Scientist: The target is the EIIB type-1 domain of the PTS system N-acetylmuramic acid-specific EIIBC component from Shigella dysenteriae serotype 1.

Target sequence: MAKEISSELLNTILTRVGGPGNIASCGNCMTRLRLGVHDSSLVDPNIKTLEGVKGVILTSDQVQVVFGPGKAHRATKAMSELLGEAPVQ

Starting antibody Fv, numbered sequentially along each chain: VH: QVQLVQSGAEVKKPGSSVKVSCKASGGAIFWAKVHWVRQAPGQGLEWMGGIYQYFGKLDYNQRFKGRVTITADESTSTAYMELSSLRSEDTAVYYCARGQLRSYPGFGMVYWGQGTLVTVSS VL: DIVMTQTPLSLSVTPGQPASISCRSSQSLLDSKGYTYLHWYLQKPGQSPQLLIYFASNRASGVPDRFSGSGSGTDFTLKISRVEAEDVGVYYCMQHLQLPATFGQGTKLEIK

The two are predicted to dock like this:
Amino acid sequence: MAKEISSELLNTILTRVGGPGNIASCGNCMTRLRLGVHDSSLVDPNIKTLEGVKGVILTSDQVQVVFGPGKAHRATKAMSELLGEAPVQ
Amino acid sequence: QVQLVQSGAEVKKPGSSVKVSCKASGGAIFWAKVHWVRQAPGQGLEWMGGIYQYFGKLDYNQRFKGRVTITADESTSTAYMELSSLRSEDTAVYYCARGQLRSYPGFGMVYWGQGTLVTVSS
Amino acid sequence: DIVMTQTPLSLSVTPGQPASISCRSSQSLLDSKGYTYLHWYLQKPGQSPQLLIYFASNRASGVPDRFSGSGSGTDFTLKISRVEAEDVGVYYCMQHLQLPATFGQGTKLEIK
């Protein structure tokens, strides 16, 4: 049974990646939510302990949250809706 | 679209307090900095303080230290500014203003409320 | 506190003509990452302030391209290439490099 992507999970991910202001981009591949970040030093590596998260990949400018097939797309859609204000520029 | 709706105009006596509310559409005040700015009649804009709940930051202009209390209620998406020990020179329009969620670097005066007139008279 | 000084304080412009407003800060508004913390707002009669220009030179969403901002360090300019009737109001520069955030005195633009 596939688990829903809760708002509590998304808010926790946001907290641990340095908040919405640290997010440069939001997308996915088949298995991963892919968050571009402005400052990787704000990222808490303990994201992997969250329920439904199978792993986390950190690079110099991205946090990739591994959900597995199907969930990554739903997580990206939900995160994009939460982040969906028009940018200033 | 972000909208900030403030509480209505108030008439107050010197020595009393006023509490102005600012309700954000979309429920995002936890993640955004909310500022308070006032404008006395015929005068310019004066920053009073701000709250950024995500980072645990609460900042006040020293000009108002001890008289201004800024709070926020995440469950109702409402920020509040309380000004105590009111004087006639506190007669002004009080604005709340909020930043965008995804600005980098962040700054906090992108969306503005409609303003709340507070009149202090004896 | 960083003091922001605007000139002129009042400006009367024939429609279609250019306008220029100057803002000077008492200290540099440039941060260590190269961002210049100078913003411009317009307050139209009876309205709340609205953001025009952020970080010295970037137009906010929906702002016509006849508005431009320039400058660095302590000297900044807002230009309107062709003034229109809807441009009337009071223009404020604002810094928030340091708290308290501070505004210039305002420049009232009128149509003549």
């Amino acid at each position: 049974m596939a688990k829903e992507i809760s708002s509590e999970l998304l808010n926790t991910i946001l907290t641990r990646v340095g908040g919405p202001g640290n997010i440069a981009s939001c997308g996915n591949c088949m298995t991963r939510l892919r968050l571009g970040v402005h400052d990787s030093s704000l990222v808490d590596p303990n994201i992997k302990t969250l329920e439904g998260v199978k792993g986390v990949i950190l690079t110099s400018d991205q946090v990739q949250v591994v959900f597995g097939p199907g969930k990554a797309h739903r997580a990206t859609k939900a995160m994009s809706e939460l982040l969906g204000e028009a940018p200033v520029q | 679209q972000v909208q900030l709706v403030q509480s209505g105009a108030e008439v107050k006596k010197p020595g009393s307090s006023v509490k102005v509310s600012c309700k954000a559409s979309g429920g995002a005040i936890f993640w955004a900095k909310v500022h308070w700015v006032r404008q006395a009649p015929g005068q310019g804009l004066e920053w009073m303080g701000g709250i950024y709940q995500y980072f645990g930051k609460l900042d006040y202009n020293q000009r108002f230290k001890g008289r201004v209390t800024i709070t926020a209620d995440e469950s109702t998406s409402t920020a509040y500014m309380e000004l105590s020990s009111l004087r006639s020179e506190d007669t002004a329009v009080y604005y709340c203003a909020r930043g965008q969620l995804r600005s980098y670097p962040g700054f906090g005066m992108v969306y503005w409320g409609q303003g709340t007139l507070v009149t202090v008279s004896s | 506190d960083i003091v922001m000084t605007q000139t002129p304080l009042s400006l009367s412009v024939t429609p279609g003509q250019p306008a220029s407003i100057s803002c000077r800060s008492s200290q540099s508004l440039l941060d260590s990452k190269g961002y210049t913390y100078l913003h411009w707002y317009l307050q139209k009669p009876g309205q709340s302030p609205q953001l025009l220009i952020y970080f010295a030179s970037n137009r906010a969403s929906g702002v016509p391209d006849r508005f431009s901002g320039s400058g660095s360090g302590t000297d900044f300019t807002l230009k309107i290439s062709r003034v229109e009737a809807e441009d009337v109001g009071v223009y404020y520069c604002m810094q928030h490099l340091q708290l308290p955030a501070t505004f210039g005195q305002g420049t009232k633009l009128e149509i003549k």

Colleague: All the structures and outcomes here are computed predictions, not measurements.

Scientist: Give me a call on heavy-chain Arg102His, in CDR-H3: keep, cut, or indifferent?

Colleague: The starting design has no reliable placement on the target, so its residues have no contacts I can name. Cut; predicted binding worsens. The mutant's placement is also uncertain, leaving the cause open.

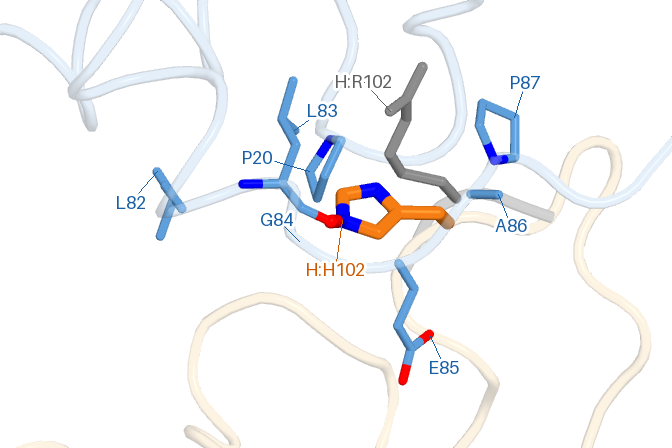
Heavy-chain Arg102His, with the old side chain gray, the new one orange, and target residues including Pro20, Leu83 and Glu85 blue. Here and below, any dashes link polar atoms that lie close in one sampled model; the text follows the consensus of the predictions, so the two can differ.

Scientist: I need a binder at least as good as the start. Does heavy-chain Arg102Trp clear that bar?

Colleague: No, it's predicted to fall short, again without a settled pose. Neither ring substitutes for arginine, so its charge or flexible reach may matter.

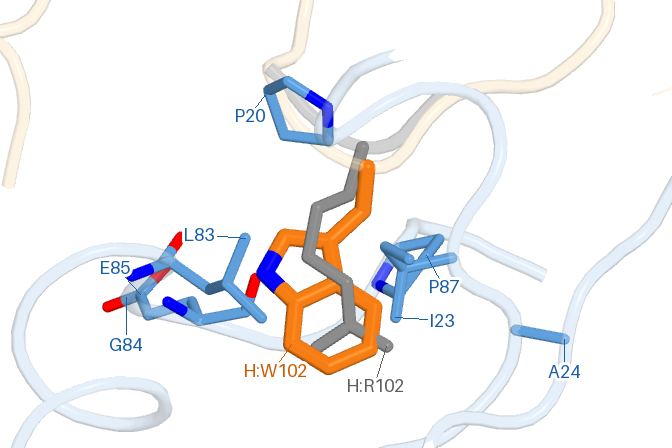
Heavy-chain Arg102Trp near target Pro20, Ile23, Leu83 and Glu85.

Scientist: Rate heavy-chain Trp31Tyr, in CDR-H1, plus heavy-chain Arg102Leu as positive, negative, or null for affinity.

Colleague: Negative, the prediction says. One ring shrinks and a charge disappears, but I have no dependable contacts and can't separate the two effects.

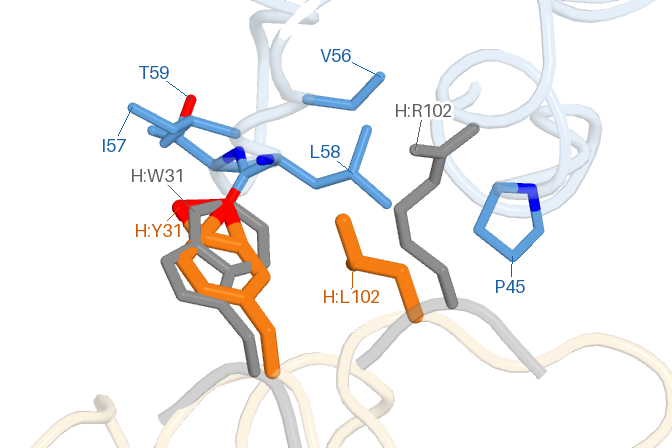
Heavy-chain Trp31Tyr and Arg102Leu, with the old binder overlaid on the new pose, near target Pro45, Val56 and Ile57.

Scientist: Assume heavy-chain Trp31Gln comes in with light-chain Tyr54His, in the framework. Is binding predicted to drop?

Colleague: Yes, it's predicted to drop. Both mutations trade large aromatics for smaller polar groups, though the pose is too uncertain to show why that hurts.

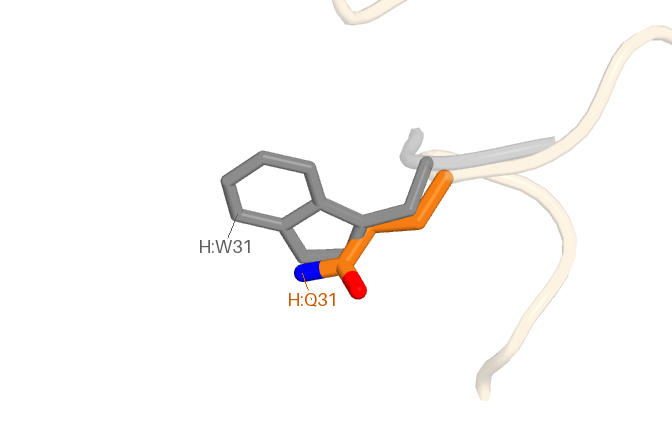
Heavy-chain Trp31Gln, with the old binder overlaid on the new pose and no target residue close enough to draw.

Scientist: Keep, cut, or indifferent on heavy-chain Ser103His, in CDR-H3?

Colleague: Cut; modelled binding worsens. The loop may not accommodate a ring there, but without a trustworthy pose that's a guess.

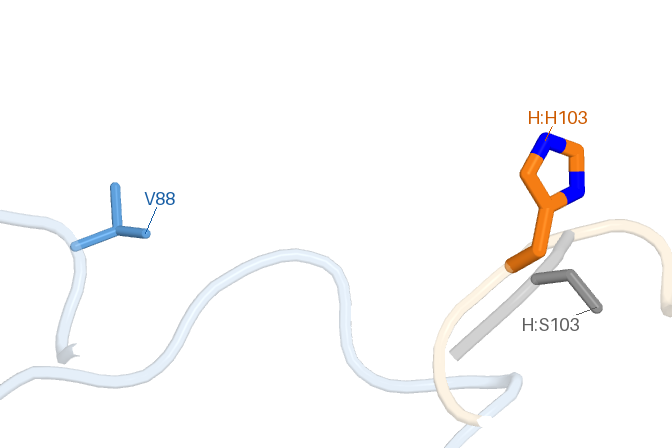
Heavy-chain Ser103His near target Val88.

Scientist: Does heavy-chain Arg98Leu, at the base of CDR-H3, at least match the start?

Colleague: No, it's expected to fall short, and its placement is unresolved. An arginine here often supports the loop's shape, so the effect could be indirect.

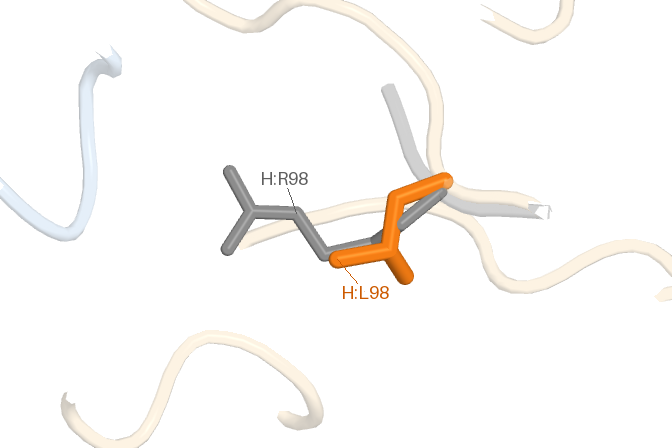
Heavy-chain Arg98Leu, with the old binder overlaid on the new pose and no target residue nearby.

Scientist: How would you rate light-chain Ala60Val, in CDR-L2?

Colleague: Most likely negative for predicted affinity. Valine adds branched bulk, but no reliable contacts explain the loss.

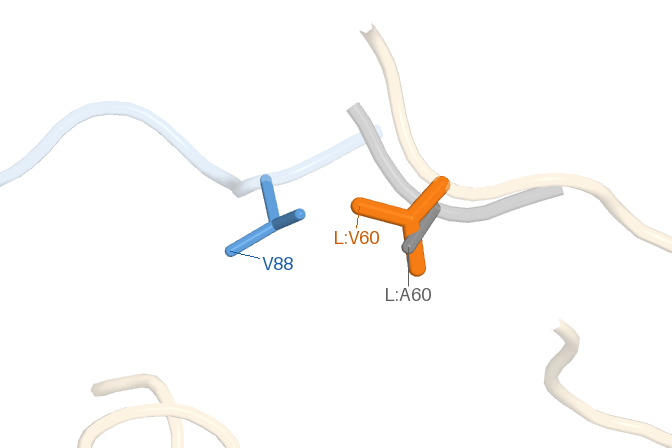
Light-chain Ala60Val near target Val88, with the old binder overlaid on the new pose.

Scientist: Suppose the heavy chain takes Lys33Tyr in CDR-H1 and Leu101Thr in CDR-H3. Does predicted binding drop?

Colleague: Yes, it drops, so the start remains the current lead. The pair removes a charge and some hydrophobic surface, and the uncertain pose can't tell us which matters.

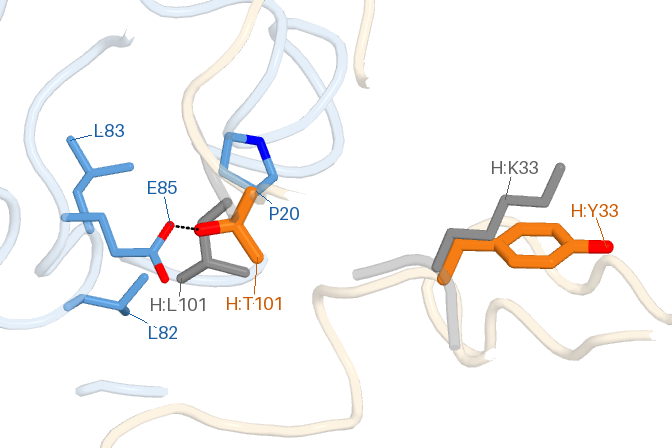
Heavy-chain Lys33Tyr and Leu101Thr near target Pro20, Leu82, Leu83 and Glu85.

Scientist: What's your call on heavy-chain Phe30Tyr, which adds a hydroxyl in CDR-H1?

Colleague: Keep; predicted binding improves slightly, and this becomes the current lead. There is now a pose to interpret, but Tyr30 makes no consistent contact with the target, so the gain is unexplained.

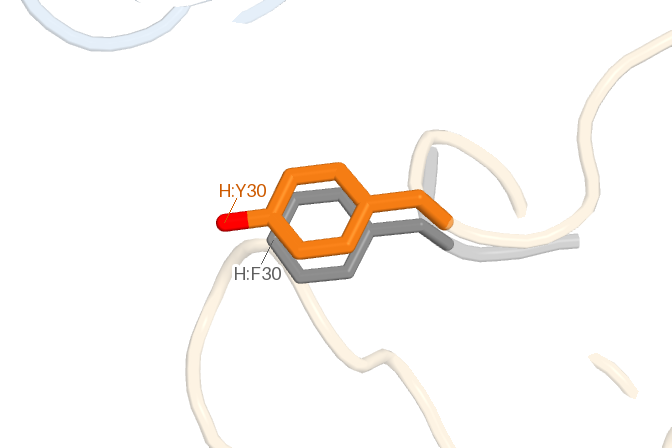
Heavy-chain Phe30Tyr, with no target residue close enough to draw.

Scientist: In that design, heavy-chain Trp31 lies against target Asn11, Leu14, Thr15, Gly19 and Pro20, and heavy-chain Tyr104, in CDR-H3, against target His38. Does Trp31Leu with Tyr104Thr at least match the current lead?

Colleague: No, it's predicted to fall short, and the pose becomes uncertain. Removing two aromatic surfaces together may leave too little to hold the target, but neither mutation can be blamed alone.

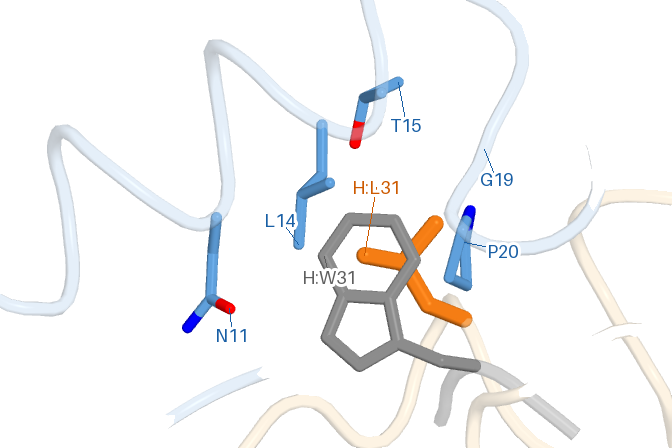
Heavy-chain Trp31Leu near target Asn11, Leu14, Thr15, Gly19 and Pro20.

Scientist: Heavy-chain Ser103 only grazes target Gly21 and Val88. Is Ser103Tyr positive, negative, or null?

Colleague: Negative for computed affinity, with no dependable placement. Histidine and tyrosine both lose here, which suggests there is little room for a ring.

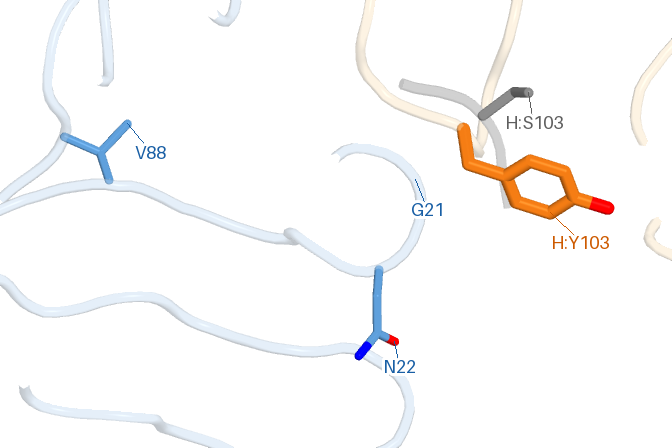
Heavy-chain Ser103Tyr near target Gly21, Asn22 and Val88.

Scientist: Heavy-chain Tyr54, in CDR-H2, rests on target Thr15, Gly18 and Gly19 and hydrogen-bonds to their backbone. Heavy-chain Leu101 touches target Pro20 and Glu85, and its backbone bonds to that glutamate. With Tyr54Leu and Leu101Ile, is binding predicted to drop?

Colleague: No, it's predicted to rise sharply, and both mutations join the current lead. Leu54 nestles against target Asn11, Leu14, Thr15 and Pro20. Ile101 still touches Pro20 and Glu85, and now makes a backbone-to-backbone hydrogen bond with target Gly21.

Nearby, heavy-chain Tyr30 reaches target Asn11, while heavy-chain Trp31 leaves target Leu14, Thr15 and Gly19, bonds to Asn11 and meets Leu82. Better fit around this partly hydrophobic helical surface probably outweighs tyrosine's lost hydrogen bonds, though the credit belongs to the pair.

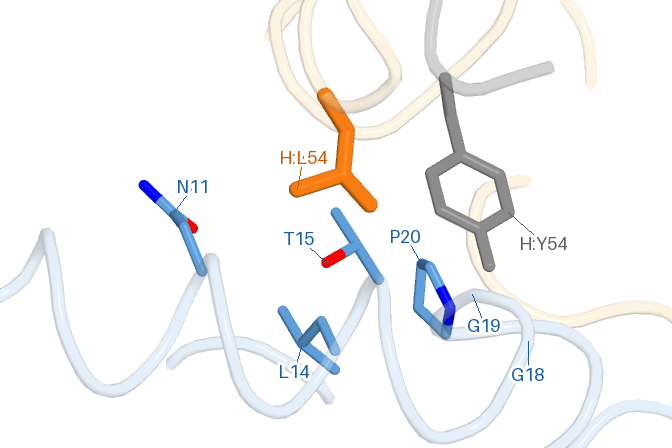
Heavy-chain Tyr54Leu near target Asn11, Leu14, Thr15 and Pro20.

Scientist: Next door, heavy-chain Phe55 covers target Thr15, Gly18 and Gly19. Keep, cut, or indifferent on Phe55Lys?

Colleague: Cut; predicted binding is far worse. Lysine just brushes Gly18, and the pose shifts. Heavy-chain Tyr30 and Trp31 lose their hold on target Asn11, Trp31 moves from target Leu82 to Leu14 and Pro20, and heavy-chain Arg102 also meets that proline. Glycines leave backbone exposed, which a flat ring probably covers better than a flexible, charged chain.

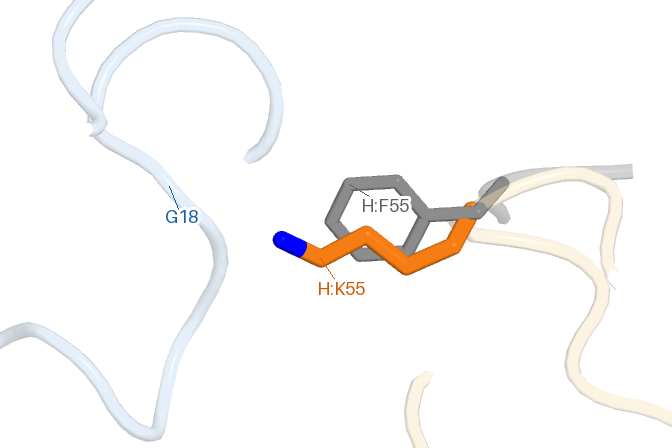
Heavy-chain Phe55Lys near target Gly18, with the old binder overlaid on the new pose.

Scientist: Back in the current lead, heavy-chain Trp31 bonds to target Asn11 and touches Leu82, while heavy-chain Phe107, in CDR-H3, leans on target Val88. Does Trp31Leu with Phe107Lys clear the bar?

Colleague: Yes, and it's predicted to surpass it, so both carry forward. Leu31 sits against target Pro20 and Leu82, and Lys107 scarcely reaches Val88. Heavy-chain Tyr30 takes over hydrogen bonding to Asn11, while heavy-chain Leu54 loses target Leu14.

Leucine plausibly suits the nonpolar Pro20 and Leu82 patch. Still, Trp31Leu also appears in an earlier losing pair, so the accompanying mutation or the background matters.

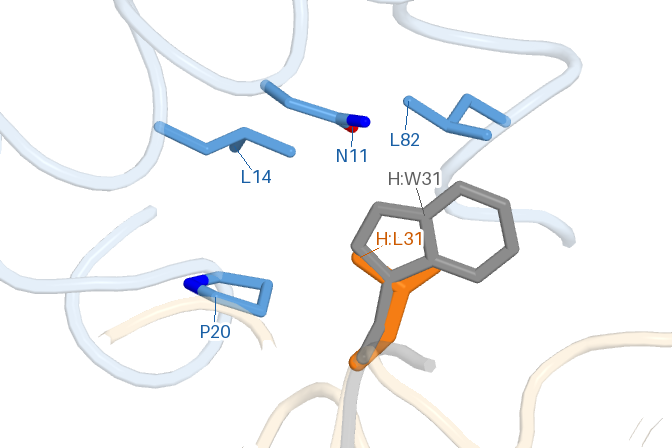
Heavy-chain Trp31Leu near target Asn11, Leu14, Pro20 and Leu82.

Scientist: Heavy-chain Phe55 still covers target Thr15, Gly18 and Gly19, and heavy-chain Ile101 holds target Pro20 and Gly21. Rate Phe55Tyr with Ile101Thr.

Colleague: Null, most likely; predicted affinity is about level, and the current lead stays. Tyr55 keeps Thr15 and trades the glycine packing for a hydrogen bond to Gly19's backbone. Thr101 preserves both contacts, and heavy-chain Lys107 bonds to the backbone of target Gln89. Retaining a ring and a branched side chain may preserve the fit, while new hydrogen bonds often just replace those made with water.

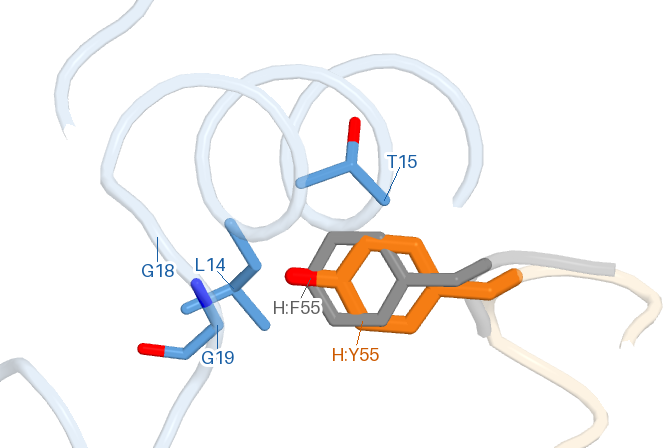
Heavy-chain Phe55Tyr near target Leu14, Thr15, Gly18 and Gly19.

Scientist: Heavy-chain Leu54 touches target Asn11, Thr15 and Pro20, beside heavy-chain Phe55 on the glycine loop. Assume Leu54Phe and Phe55Pro. Is binding predicted to drop?

Colleague: Yes, it's predicted to drop. Phe54 adds target Leu14 and Gly19, but Pro55 only skims Thr15. Heavy-chain Tyr30 loses Asn11 and heavy-chain Ile101 loses Pro20. New contacts from heavy-chain Glu74 to target Asn11, and heavy-chain Arg102 to target Ile23 and Glu85, apparently don't compensate. The missing ring or proline's constrained backbone could be responsible, though neither mutation is isolated.

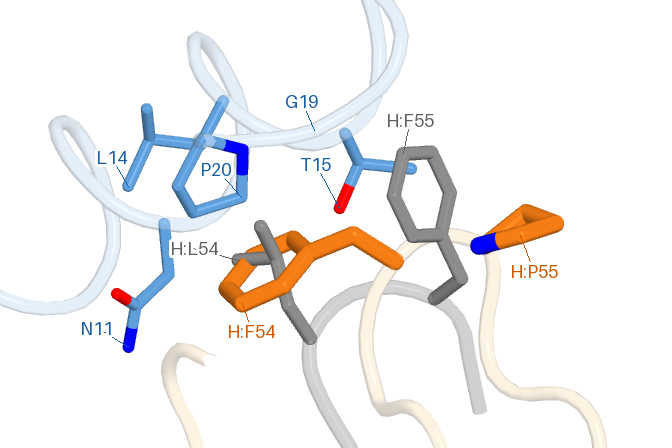
Heavy-chain Leu54Phe and Phe55Pro near target Asn11, Leu14, Thr15 and Pro20, with the old binder overlaid on the new pose.

Scientist: Heavy-chain Arg102 hydrogen-bonds to the backbone of target Ile23 and Glu85 and lies along Leu83 and Pro87. What's your call on Arg102Phe together with heavy-chain Leu54His, replacing the leucine on target Asn11, Thr15 and Pro20?

Colleague: Cut; modelled binding worsens greatly, and no reliable pose remains. Phenylalanine can't make arginine's side-chain hydrogen bonds, and histidine brings polarity beside Pro20. Either could contribute.

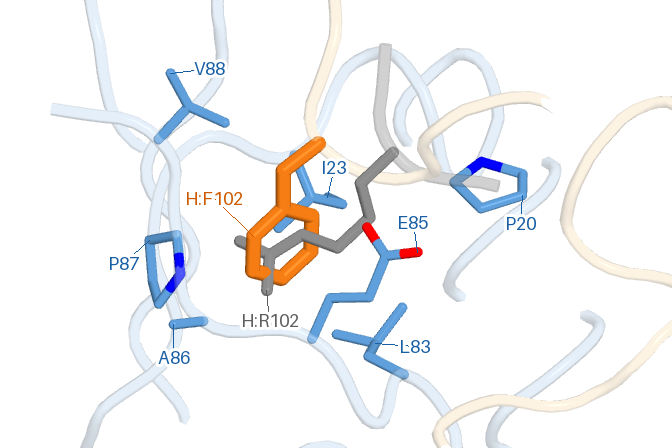
Heavy-chain Arg102Phe near target Ile23, Leu83, Glu85 and Pro87.

Scientist: Heavy-chain Gly106, in CDR-H3, has no lasting contact with the target. Is Gly106Asp at least as good as the current lead?

Colleague: Yes, it's predicted to bind better, and it's kept. Aspartate makes no lasting contact either, so contacts don't explain the gain. It might restrict the loop's flexibility or offset nearby positive charge.

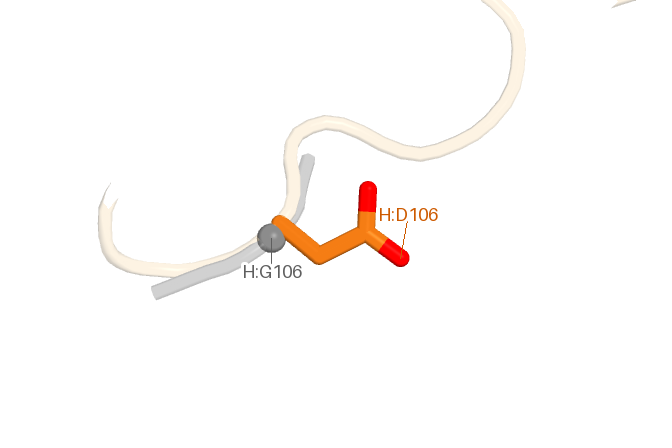
Heavy-chain Gly106Asp, with no target residue close enough to draw.

Scientist: Which design is best overall?

Colleague: That one, carrying heavy-chain Phe30Tyr, Trp31Leu, Tyr54Leu, Leu101Ile, Gly106Asp and Phe107Lys. It's predicted to bind far better than the start, with a confidently modelled interface.

Its sequence: VH: QVQLVQSGAEVKKPGSSVKVSCKASGGAIYLAKVHWVRQAPGQGLEWMGGIYQLFGKLDYNQRFKGRVTITADESTSTAYMELSSLRSEDTAVYYCARGQIRSYPDKGMVYWGQGTLVTVSS VL: DIVMTQTPLSLSVTPGQPASISCRSSQSLLDSKGYTYLHWYLQKPGQSPQLLIYFASNRASGVPDRFSGSGSGTDFTLKISRVEAEDVGVYYCMQHLQLPATFGQGTKLEIK

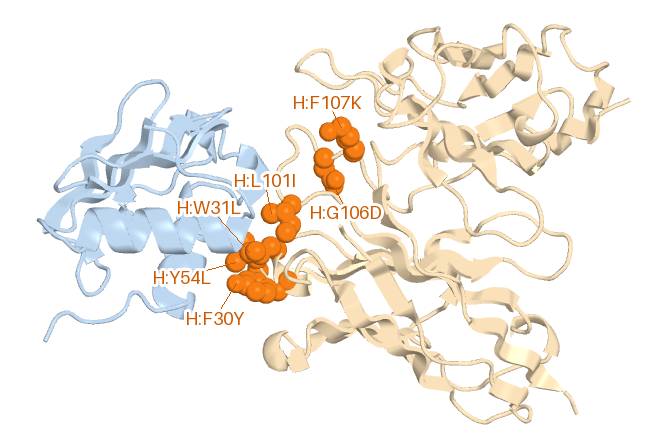
The final complex, with the target pale blue, the binder pale orange and side chains that differ from the start as orange spheres.

Scientist: So what does this target want from a binder?

Colleague: The predictions favor aliphatic side chains around target Pro20, supplied by heavy-chain Leu31, Leu54 and Ile101, with an aromatic ring at heavy-chain 55 over target Thr15 and the glycine loop. Tyrosine there with threonine at 101 does about as well.

Polar contacts frame that core. Heavy-chain Tyr30 bonds to target Asn11, the backbone of heavy-chain Ile101 to target Gly21, and heavy-chain Arg102 to target Ile23's backbone while resting on Pro20 and Leu83. Heavy-chain Tyr104 covers target His38 and Asp39 and bonds to the aspartate, which also forms a salt bridge with light-chain Lys33. Away from direct contact, aspartate is favored over glycine at heavy-chain 106.

On the heavy chain, the predictions argue against replacing Arg102, putting a ring at 103, or giving up the ring at 55. The preferences at 31, 54, 101 and 107 are less certain, because they come only from paired mutations.